Mutating a nanobody against the endoribonuclease YoeB

The target was the endoribonuclease YoeB from Actinomycetes, or possibly one domain of it: MSLRIVFTPHAWQEYDTWLRHDTKMARRISKLIIDVQRDPHGTGLGKPELLKGPLAGWSSRRINDEHRLIYRVRGDNLEIAACHGHYEDK

The starting design was a nanobody of 118 residues: QVQLVETGGGLVQAGGSLRLSCATSGFILALFNMGWYRQAPGKERELVASITTSGSTNYADSVKGRFTISRDNAKNTISLEMNSLKPDDTAVYYCNIILGPPGGGQNWGQGTQVTVSS

Structure prediction before any mutation:
């Protein structure tokens, strides 16, 4: 069975905003989510990275130079925590 | 649903102290820089304290040395310790994500009233 895609309310607000204002970006985010769903721990689109420090346990993929998809797998869920902006590992 | 619930305000004499608390939900707190804002009647909302995901802090000049922002990601809580309060600190205080999500307005709580009497 495929992982269930679960947006936090915040991540959903970000994705919905992309759908309303930049459909090209929304399609890229959707493509990344599907790629993660197929192989969440492998190498795929957007240069997957494990986050460090206070963000340990989360993973990142590039949407573009400015924006990242932040996600993790918990049980049967692929949790999406963000799809706008980025953060610096420290 | 993204929620921010501010508590801890009240009426205090000048020179007194208060500790504000912000309970967050609907987002993963550890991922976001956070701030405390305030809004006095007839004024624009202003950022008075911020804290990054790594714990670095910044303060408006008017509160520097008197206010301390902190975060507890495990408890989904942001705090503001306010010391040496002045009448000019009278405002409704709000917490929020800094550089919040695009589109639709930011999700603001009701805020907590701080009133400093002389």
């Amino acid at each position: 069975m495929s992982l269930r895609i679960v947006f936090t309310p915040h991540a959903w607000q970000e994705y919905d905003t992309w759908l309303r204002h930049d459909t090209k970006m929304a399609r890229r985010i959707s493509k990344l989510i599907i790629d993660v769903q197929r192989d969440p721990h492998g190498t795929g689109l957007g240069k997957p990275e494990l986050l460090k420090g206070p963000l340990a346990g989360w993973s990142s993929r590039r949407i573009n130079d400015e924006h990242r998809l932040i996600y993790r797998v918990r049980g049967d869920n692929l949790e999406i925590a963000a799809c706008h902006g980025h953060y610096e590992d420290k | 649903q993204v929620q921010l619930v501010e508590t801890g305000g009240g009426l205090v004499q000048a020179g007194g102290s208060l500790r504000l608390s912000c309970a967050t939900s609907g987002f993963i707190l550890a991922l976001f820089n956070m701030g405390w804002y305030r809004q006095a009647p007839g004024k624009e909302r202003e950022l008075v304290a911020s804290i990054t995901t790594s714990g670095s802090t910044n303060y408006a000049d008017s509160v520097k040395g008197r206010f301390t922002i902190s975060r507890d990601n495990a408890k989904n809580t942001i705090s503001l310790e306010m010391n040496s309060l002045k009448p000019d600190d009278t405002a409704v205080y709000y917490c929020n994500i800094i550089l919040g999500p695009p589109g639709g307005g930011q999700n603001w709580g009701q805020g907590t009233q701080v009133t400093v009497s002389s």

Residues are numbered sequentially along each chain, not by an antibody scheme. Every statement about binding rests on a prediction of the interface, so structures and outcomes alike were computed rather than measured.

The starting nanobody sat mainly on its first binding loop, CDR1. Its Gly26 made a backbone-to-backbone hydrogen bond with the target's helical His10, against which its Phe27 and Phe32 also rested. Its Ile28 lay against target Thr8 and Trp58, and its Leu31 against target Leu55 and Ile70. From the framework, Val2 met target Pro9 and His10. In the third loop, CDR3, Pro102 touched target His84 and Asn107 hydrogen-bonded to target Gln13. This design was the first baseline, the running best from which each variant was made and against which it was judged.

1. Mutating phenylalanine 32 to tyrosine in CDR1 and proline 101 to phenylalanine in CDR3 was predicted to improve binding greatly. Tyr32 kept the contact with target His10, reached Glu14, and hydrogen-bonded to Glu14 and the backbone of Ala81, presumably through its added hydroxyl. Pro101 had lacked a stable partner, whereas Phe101 lay against target Thr17 and His84. The binder's Ala30, Leu31 and Ile97 gained contacts with target Leu55, Ala81 and His10 respectively, while its Ile28 left Thr8. Neither mutation could be credited alone, and both entered the baseline.

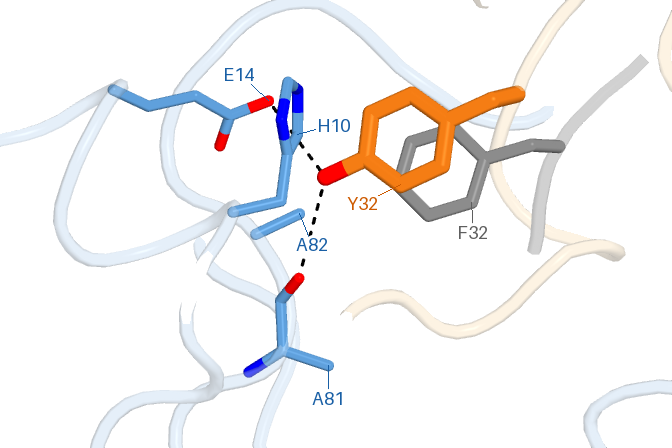
Phenylalanine 32 to tyrosine, with the old side chain gray, the new one orange, and target His10, Glu14, Ala81 and Ala82 blue. Throughout, dashed lines are the polar contacts of just the one model drawn; some don't hold up in repeat predictions, and the text doesn't count them.

2. With leucine 31 to valine in CDR1, the modelled interaction got much weaker. Leucine had reached a hydrophobic patch formed by target Leu55, Ile70 and Ala81. Valine may have been too short in this setting, but the variant could not be placed reliably on the target.

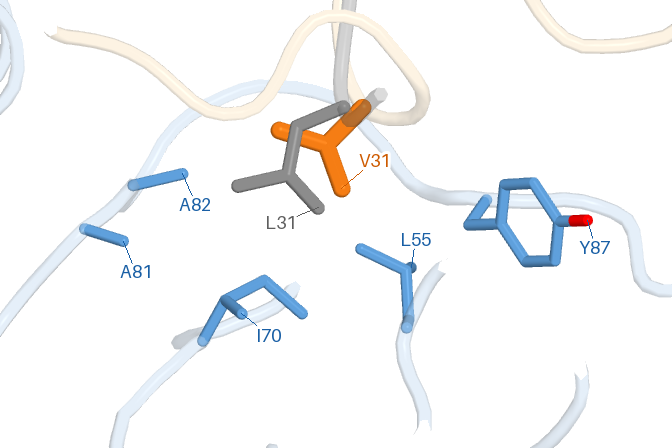
Leucine 31 to valine, near target Leu55, Ile70 and Ala81.

3. A variant combining glycine 26 to tyrosine in CDR1 with glycine 100 to serine in CDR3 was expected to be a far weaker binder. Gly26 had supplied the backbone bond to target His10, while Gly100 only grazed target His84. No trustworthy arrangement emerged, and either mutation could have been responsible.

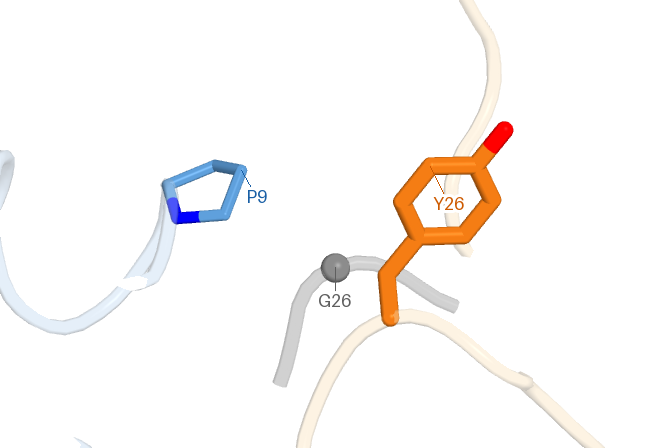
Glycine 26 to tyrosine, beside target Pro9.

4. Glycine 26 to leucine, made alone, was predicted to impair binding severely. The complex became uncertain, suggesting that a side chain here was hard to accommodate where the backbone had bonded to target His10.

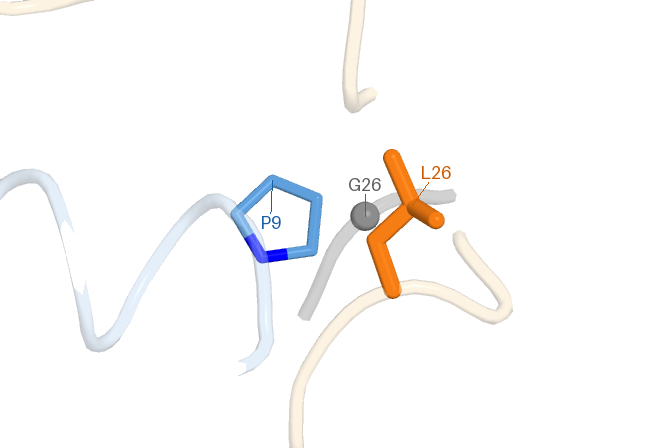
Glycine 26 to leucine, beside target Pro9.

5. After glycine 26 to glutamine and asparagine 107 to leucine, the modelled interface deteriorated sharply. The original residues had hydrogen-bonded to target His10 and Gln13 respectively, and leucine's side chain cannot form such bonds. The variant had no dependable placement, and the two effects could not be separated.

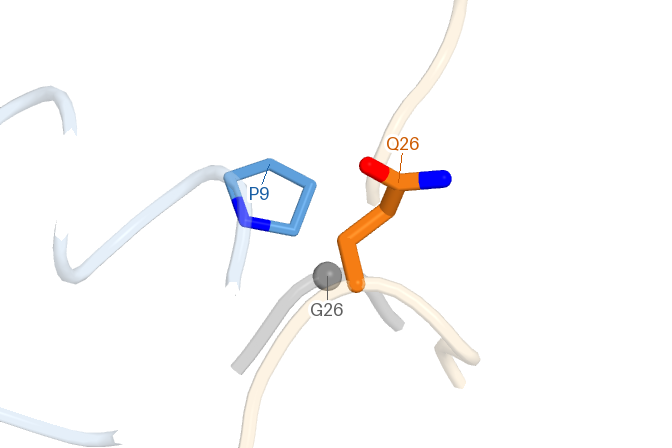
Glycine 26 to glutamine, beside target Pro9.

6. Two CDR1 mutations, phenylalanine 27 to valine and alanine 30 to glycine, made the modelled interaction much weaker. Val27 still met target His10, but without a ring. Ala30 had rested on target Leu55, whereas Gly30 merely brushed Leu55 and Tyr87. Either trimming could have loosened the loop.

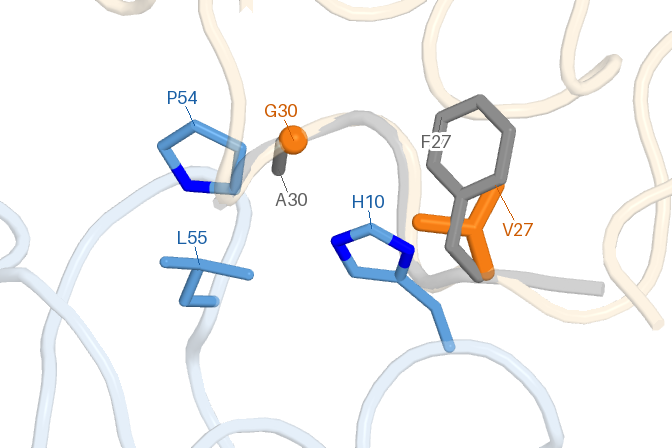
Phenylalanine 27 to valine and alanine 30 to glycine, with target His10, Pro54 and Leu55.

7. Phenylalanine 27 to isoleucine was predicted to impair binding greatly. Contact with target His10 persisted, so a lost partner did not explain the result. The flat ring may have fitted the histidine, or supported CDR1, better than branched isoleucine or valine.

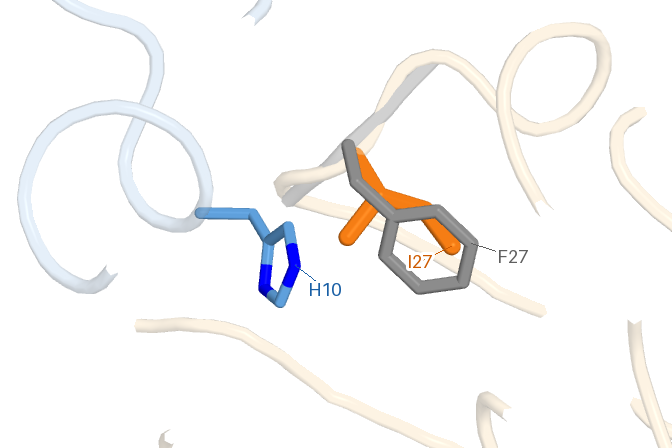
Phenylalanine 27 to isoleucine, beside target His10.

8. Isoleucine 28 to leucine in CDR1 left the modelled interaction essentially unchanged. Leucine kept the contact with target Trp58 and added Leu55 and Ala81, yet these similarly sized hydrophobic residues apparently served equally well. The baseline retained isoleucine.

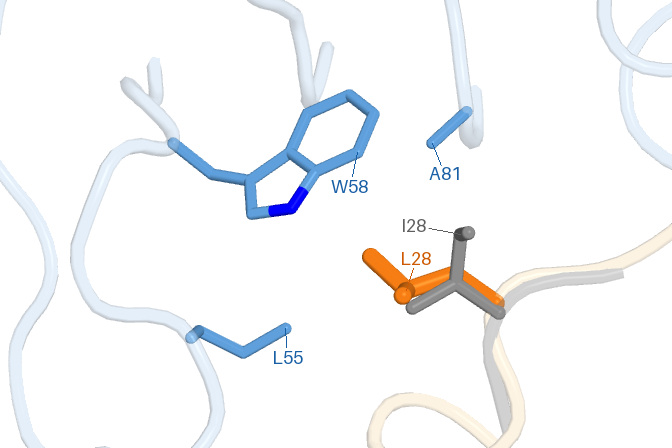
Isoleucine 28 to leucine, with target Leu55, Trp58 and Ala81.

9. With isoleucine 97 to tryptophan in CDR3, the design was expected to be a much weaker binder. Isoleucine had sat against target His10, already surrounded by binder residues. The bulky indole probably lacked room, although no reliable complex was obtained to show this.

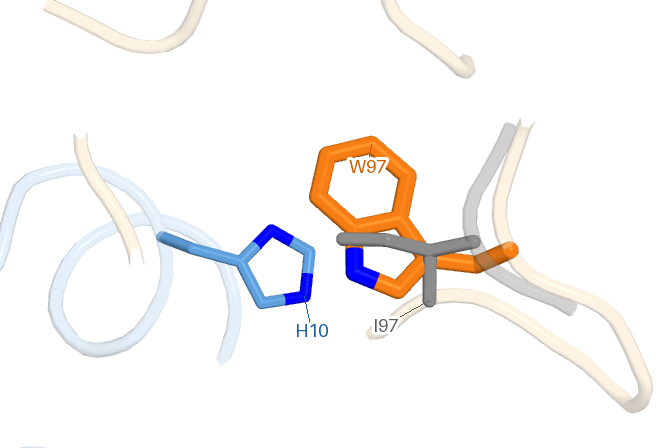
Isoleucine 97 to tryptophan, laid onto the earlier design's pose beside target His10.

10. Glycine 104 to leucine in CDR3 was predicted to improve binding. Glycine had scarcely reached target Thr17, whereas leucine settled against Gln13 and Thr17, plausibly covering nonpolar parts of those helical side chains. The mutation joined Tyr32 and Phe101 in the baseline.

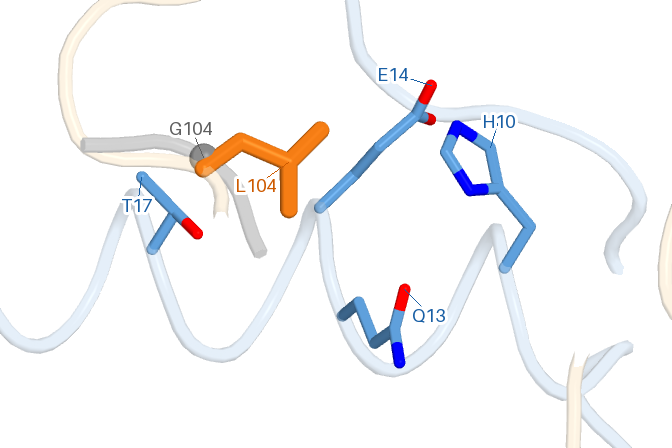
Glycine 104 to leucine, with target His10, Gln13, Glu14 and Thr17.

11. On mutating phenylalanine 101 to valine, the modelled interface deteriorated greatly. In the updated baseline, the ring spanned target Glu14, Thr17, Trp18 and His84. Valine kept only Thr17 and His84, suggesting that this surface needed a broad side chain. The binder's Thr53 also lost target Tyr87, and its Leu104 lost Thr17.

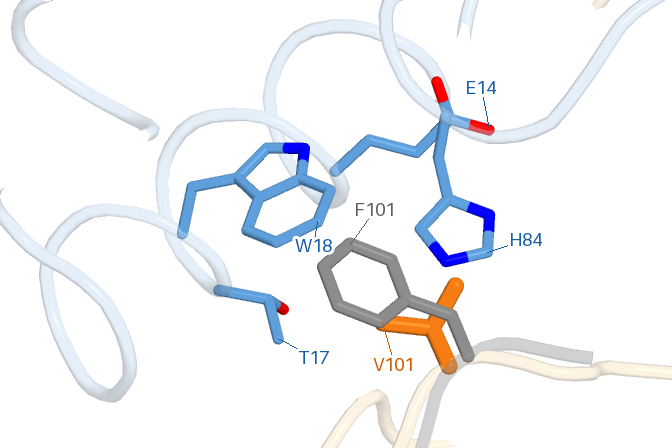
Phenylalanine 101 to valine, with target Glu14, Thr17, Trp18 and His84.

12. Pairing leucine 31 to valine with threonine 53 to glycine in CDR2 left predicted binding about the same, and neither was kept. Leu31 had nestled against target Leu55, Ile70, Ala81 and Tyr87; valine only skimmed that region. Gly53 gave up target Tyr87 and grazed Pro54. The binder's Ile28 regained target Thr8, while its Leu104 lost Thr17 and its Asn107 lost the bond to Gln13. These contacts did not explain the contrast with variant 2, but the cost of valine apparently depended on the surrounding sequence.

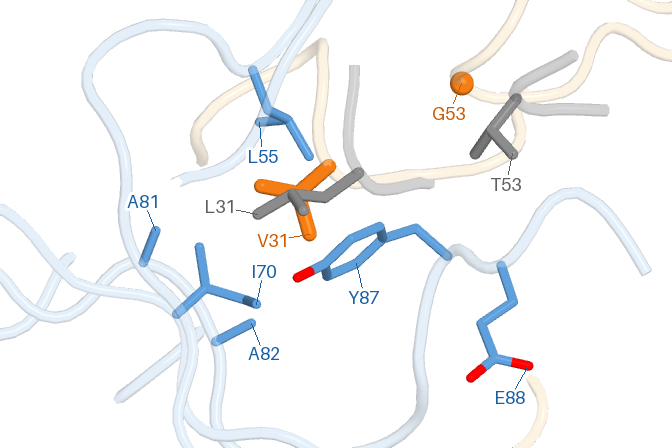
Leucine 31 to valine and threonine 53 to glycine, with target Leu55, Ile70, Ala81 and Tyr87.

13. The modelled interaction got weaker with isoleucine 28 to tyrosine and alanine 30 to leucine. Tyr28 retained target Trp58 and Ala81, added Thr8, and hydrogen-bonded to Arg72 and Glu79, while Leu30 stayed on target Leu55. The richer contacts did not account for the decline; crowding by either residue, or the cost of burying polar groups, may have outweighed them.

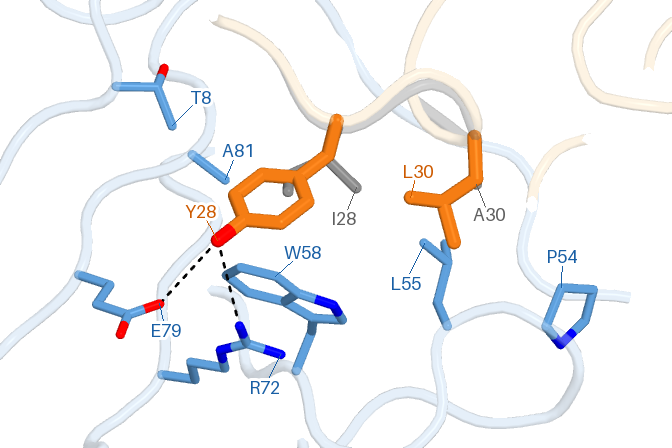
Isoleucine 28 to tyrosine and alanine 30 to leucine, with target Thr8, Leu55, Trp58, Arg72 and Glu79.

14. Glycine 26 to valine was expected to give a far weaker binder. The backbone bond to target His10 gave way to glancing contact with Pro9 and His10. The binder's Val2 lost both those residues, and its Asn107 lost the bond to target Gln13. As every replacement here suggested, glycine's small size or backbone freedom probably allowed the close approach.

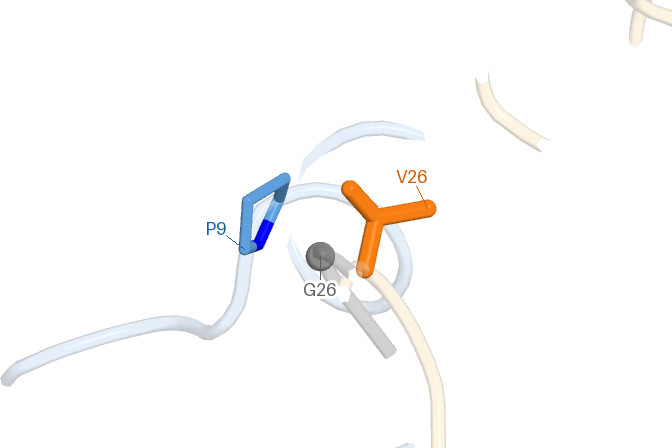
Glycine 26 to valine, beside target Pro9.

15. Leucine 99 to asparagine in CDR3 made little difference to predicted binding and was not adopted. Leucine had only brushed target His10, and asparagine found no lasting partner, consistent with a peripheral position. The binder's Leu104 lost target Thr17 without evident cost.

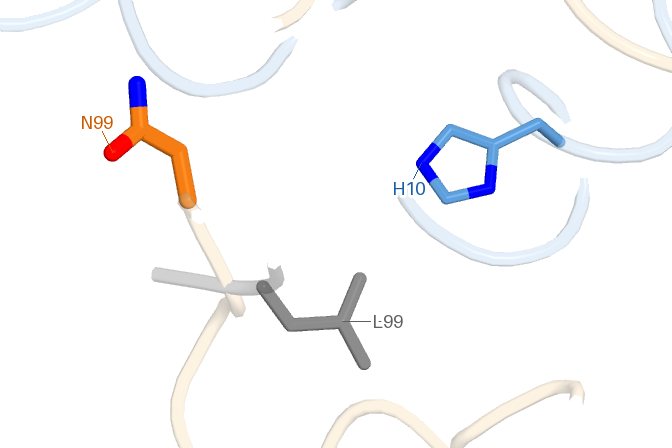
Leucine 99 to asparagine, near target His10.

16. With isoleucine 28 to threonine and leucine 99 to serine, the modelled interface deteriorated severely. Unlike isoleucine, Thr28 missed target Trp58 and only grazed Ala81, along with Leu55. Ser99 had no stable partner, and the binder's Val2 and Leu104 lost target Pro9 and Thr17 respectively. Since position 99 had tolerated asparagine, reduced hydrophobic contact at 28 seemed the likelier cause, though it was not isolated.

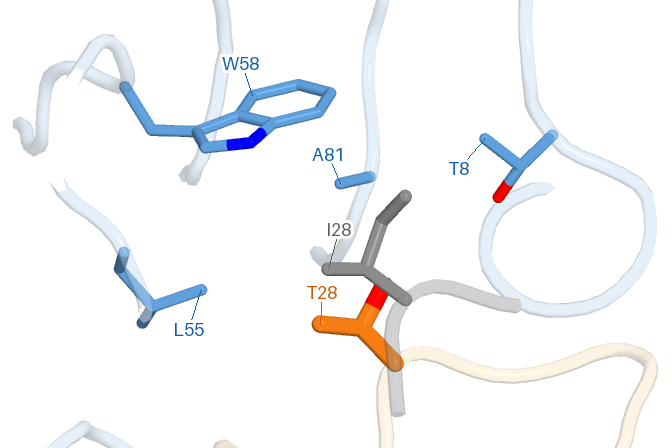
Isoleucine 28 to threonine, with target Thr8, Leu55, Trp58 and Ala81.

17. After glycine 105 to leucine in CDR3, the modelled interaction held roughly steady. Both residues made only faint contact with target Gln13, so the added side chain apparently found little to cover. The binder's Leu104 exchanged target Thr17 for His10. The baseline kept glycine.

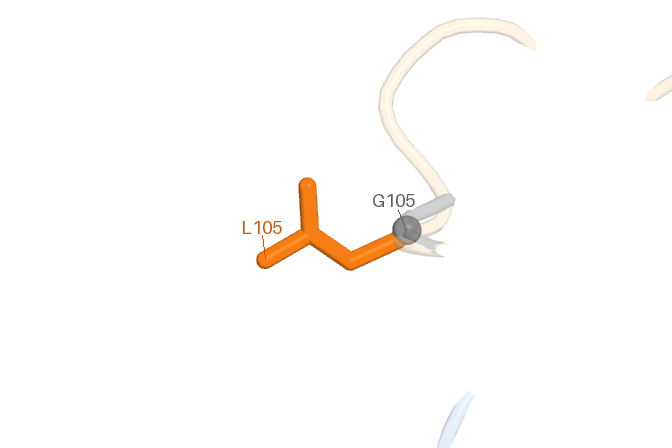
Glycine 105 to leucine, with no target residue close enough to draw.

The best design was variant 10, carrying phenylalanine 32 to tyrosine, proline 101 to phenylalanine and glycine 104 to leucine. Its interface was confidently modelled, and it was expected to be a far stronger binder than the start. Its sequence was: QVQLVETGGGLVQAGGSLRLSCATSGFILALYNMGWYRQAPGKERELVASITTSGSTNYADSVKGRFTISRDNAKNTISLEMNSLKPDDTAVYYCNIILGFPGLGQNWGQGTQVTVSS

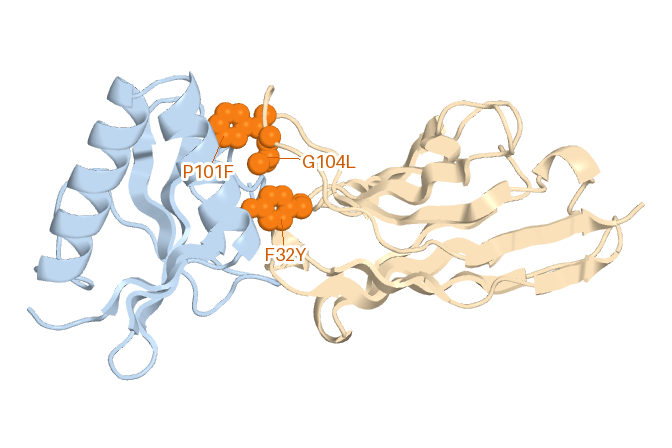
The final complex, with the target pale blue, the binder pale orange, and side chains differing from the start as orange spheres.

Against this target, the predictions favored a binder that surrounded His10, using Gly26 for the backbone hydrogen bond, an aromatic Phe27 and a moderately sized Ile97. They favored isoleucine or leucine at binder position 28 against target Trp58, with leucine the safer choice at 31 for the patch around target Leu55 and Ile70. Tyr32, bonded to target Glu14 and the Ala81 backbone, was favored together with a broad Phe101 ring across target Thr17, Trp18 and His84. Leu104 added a predicted gain along the target helix, whereas binder positions 99 and 105 appeared tolerant.

The predictions argued against replacing Gly26, exchanging the rings at 27 or 101 for smaller branched residues, or putting tryptophan at 97. Less certainly, they disfavored polar residues at 28. Extra contacts alone did not guarantee a stronger modelled interaction.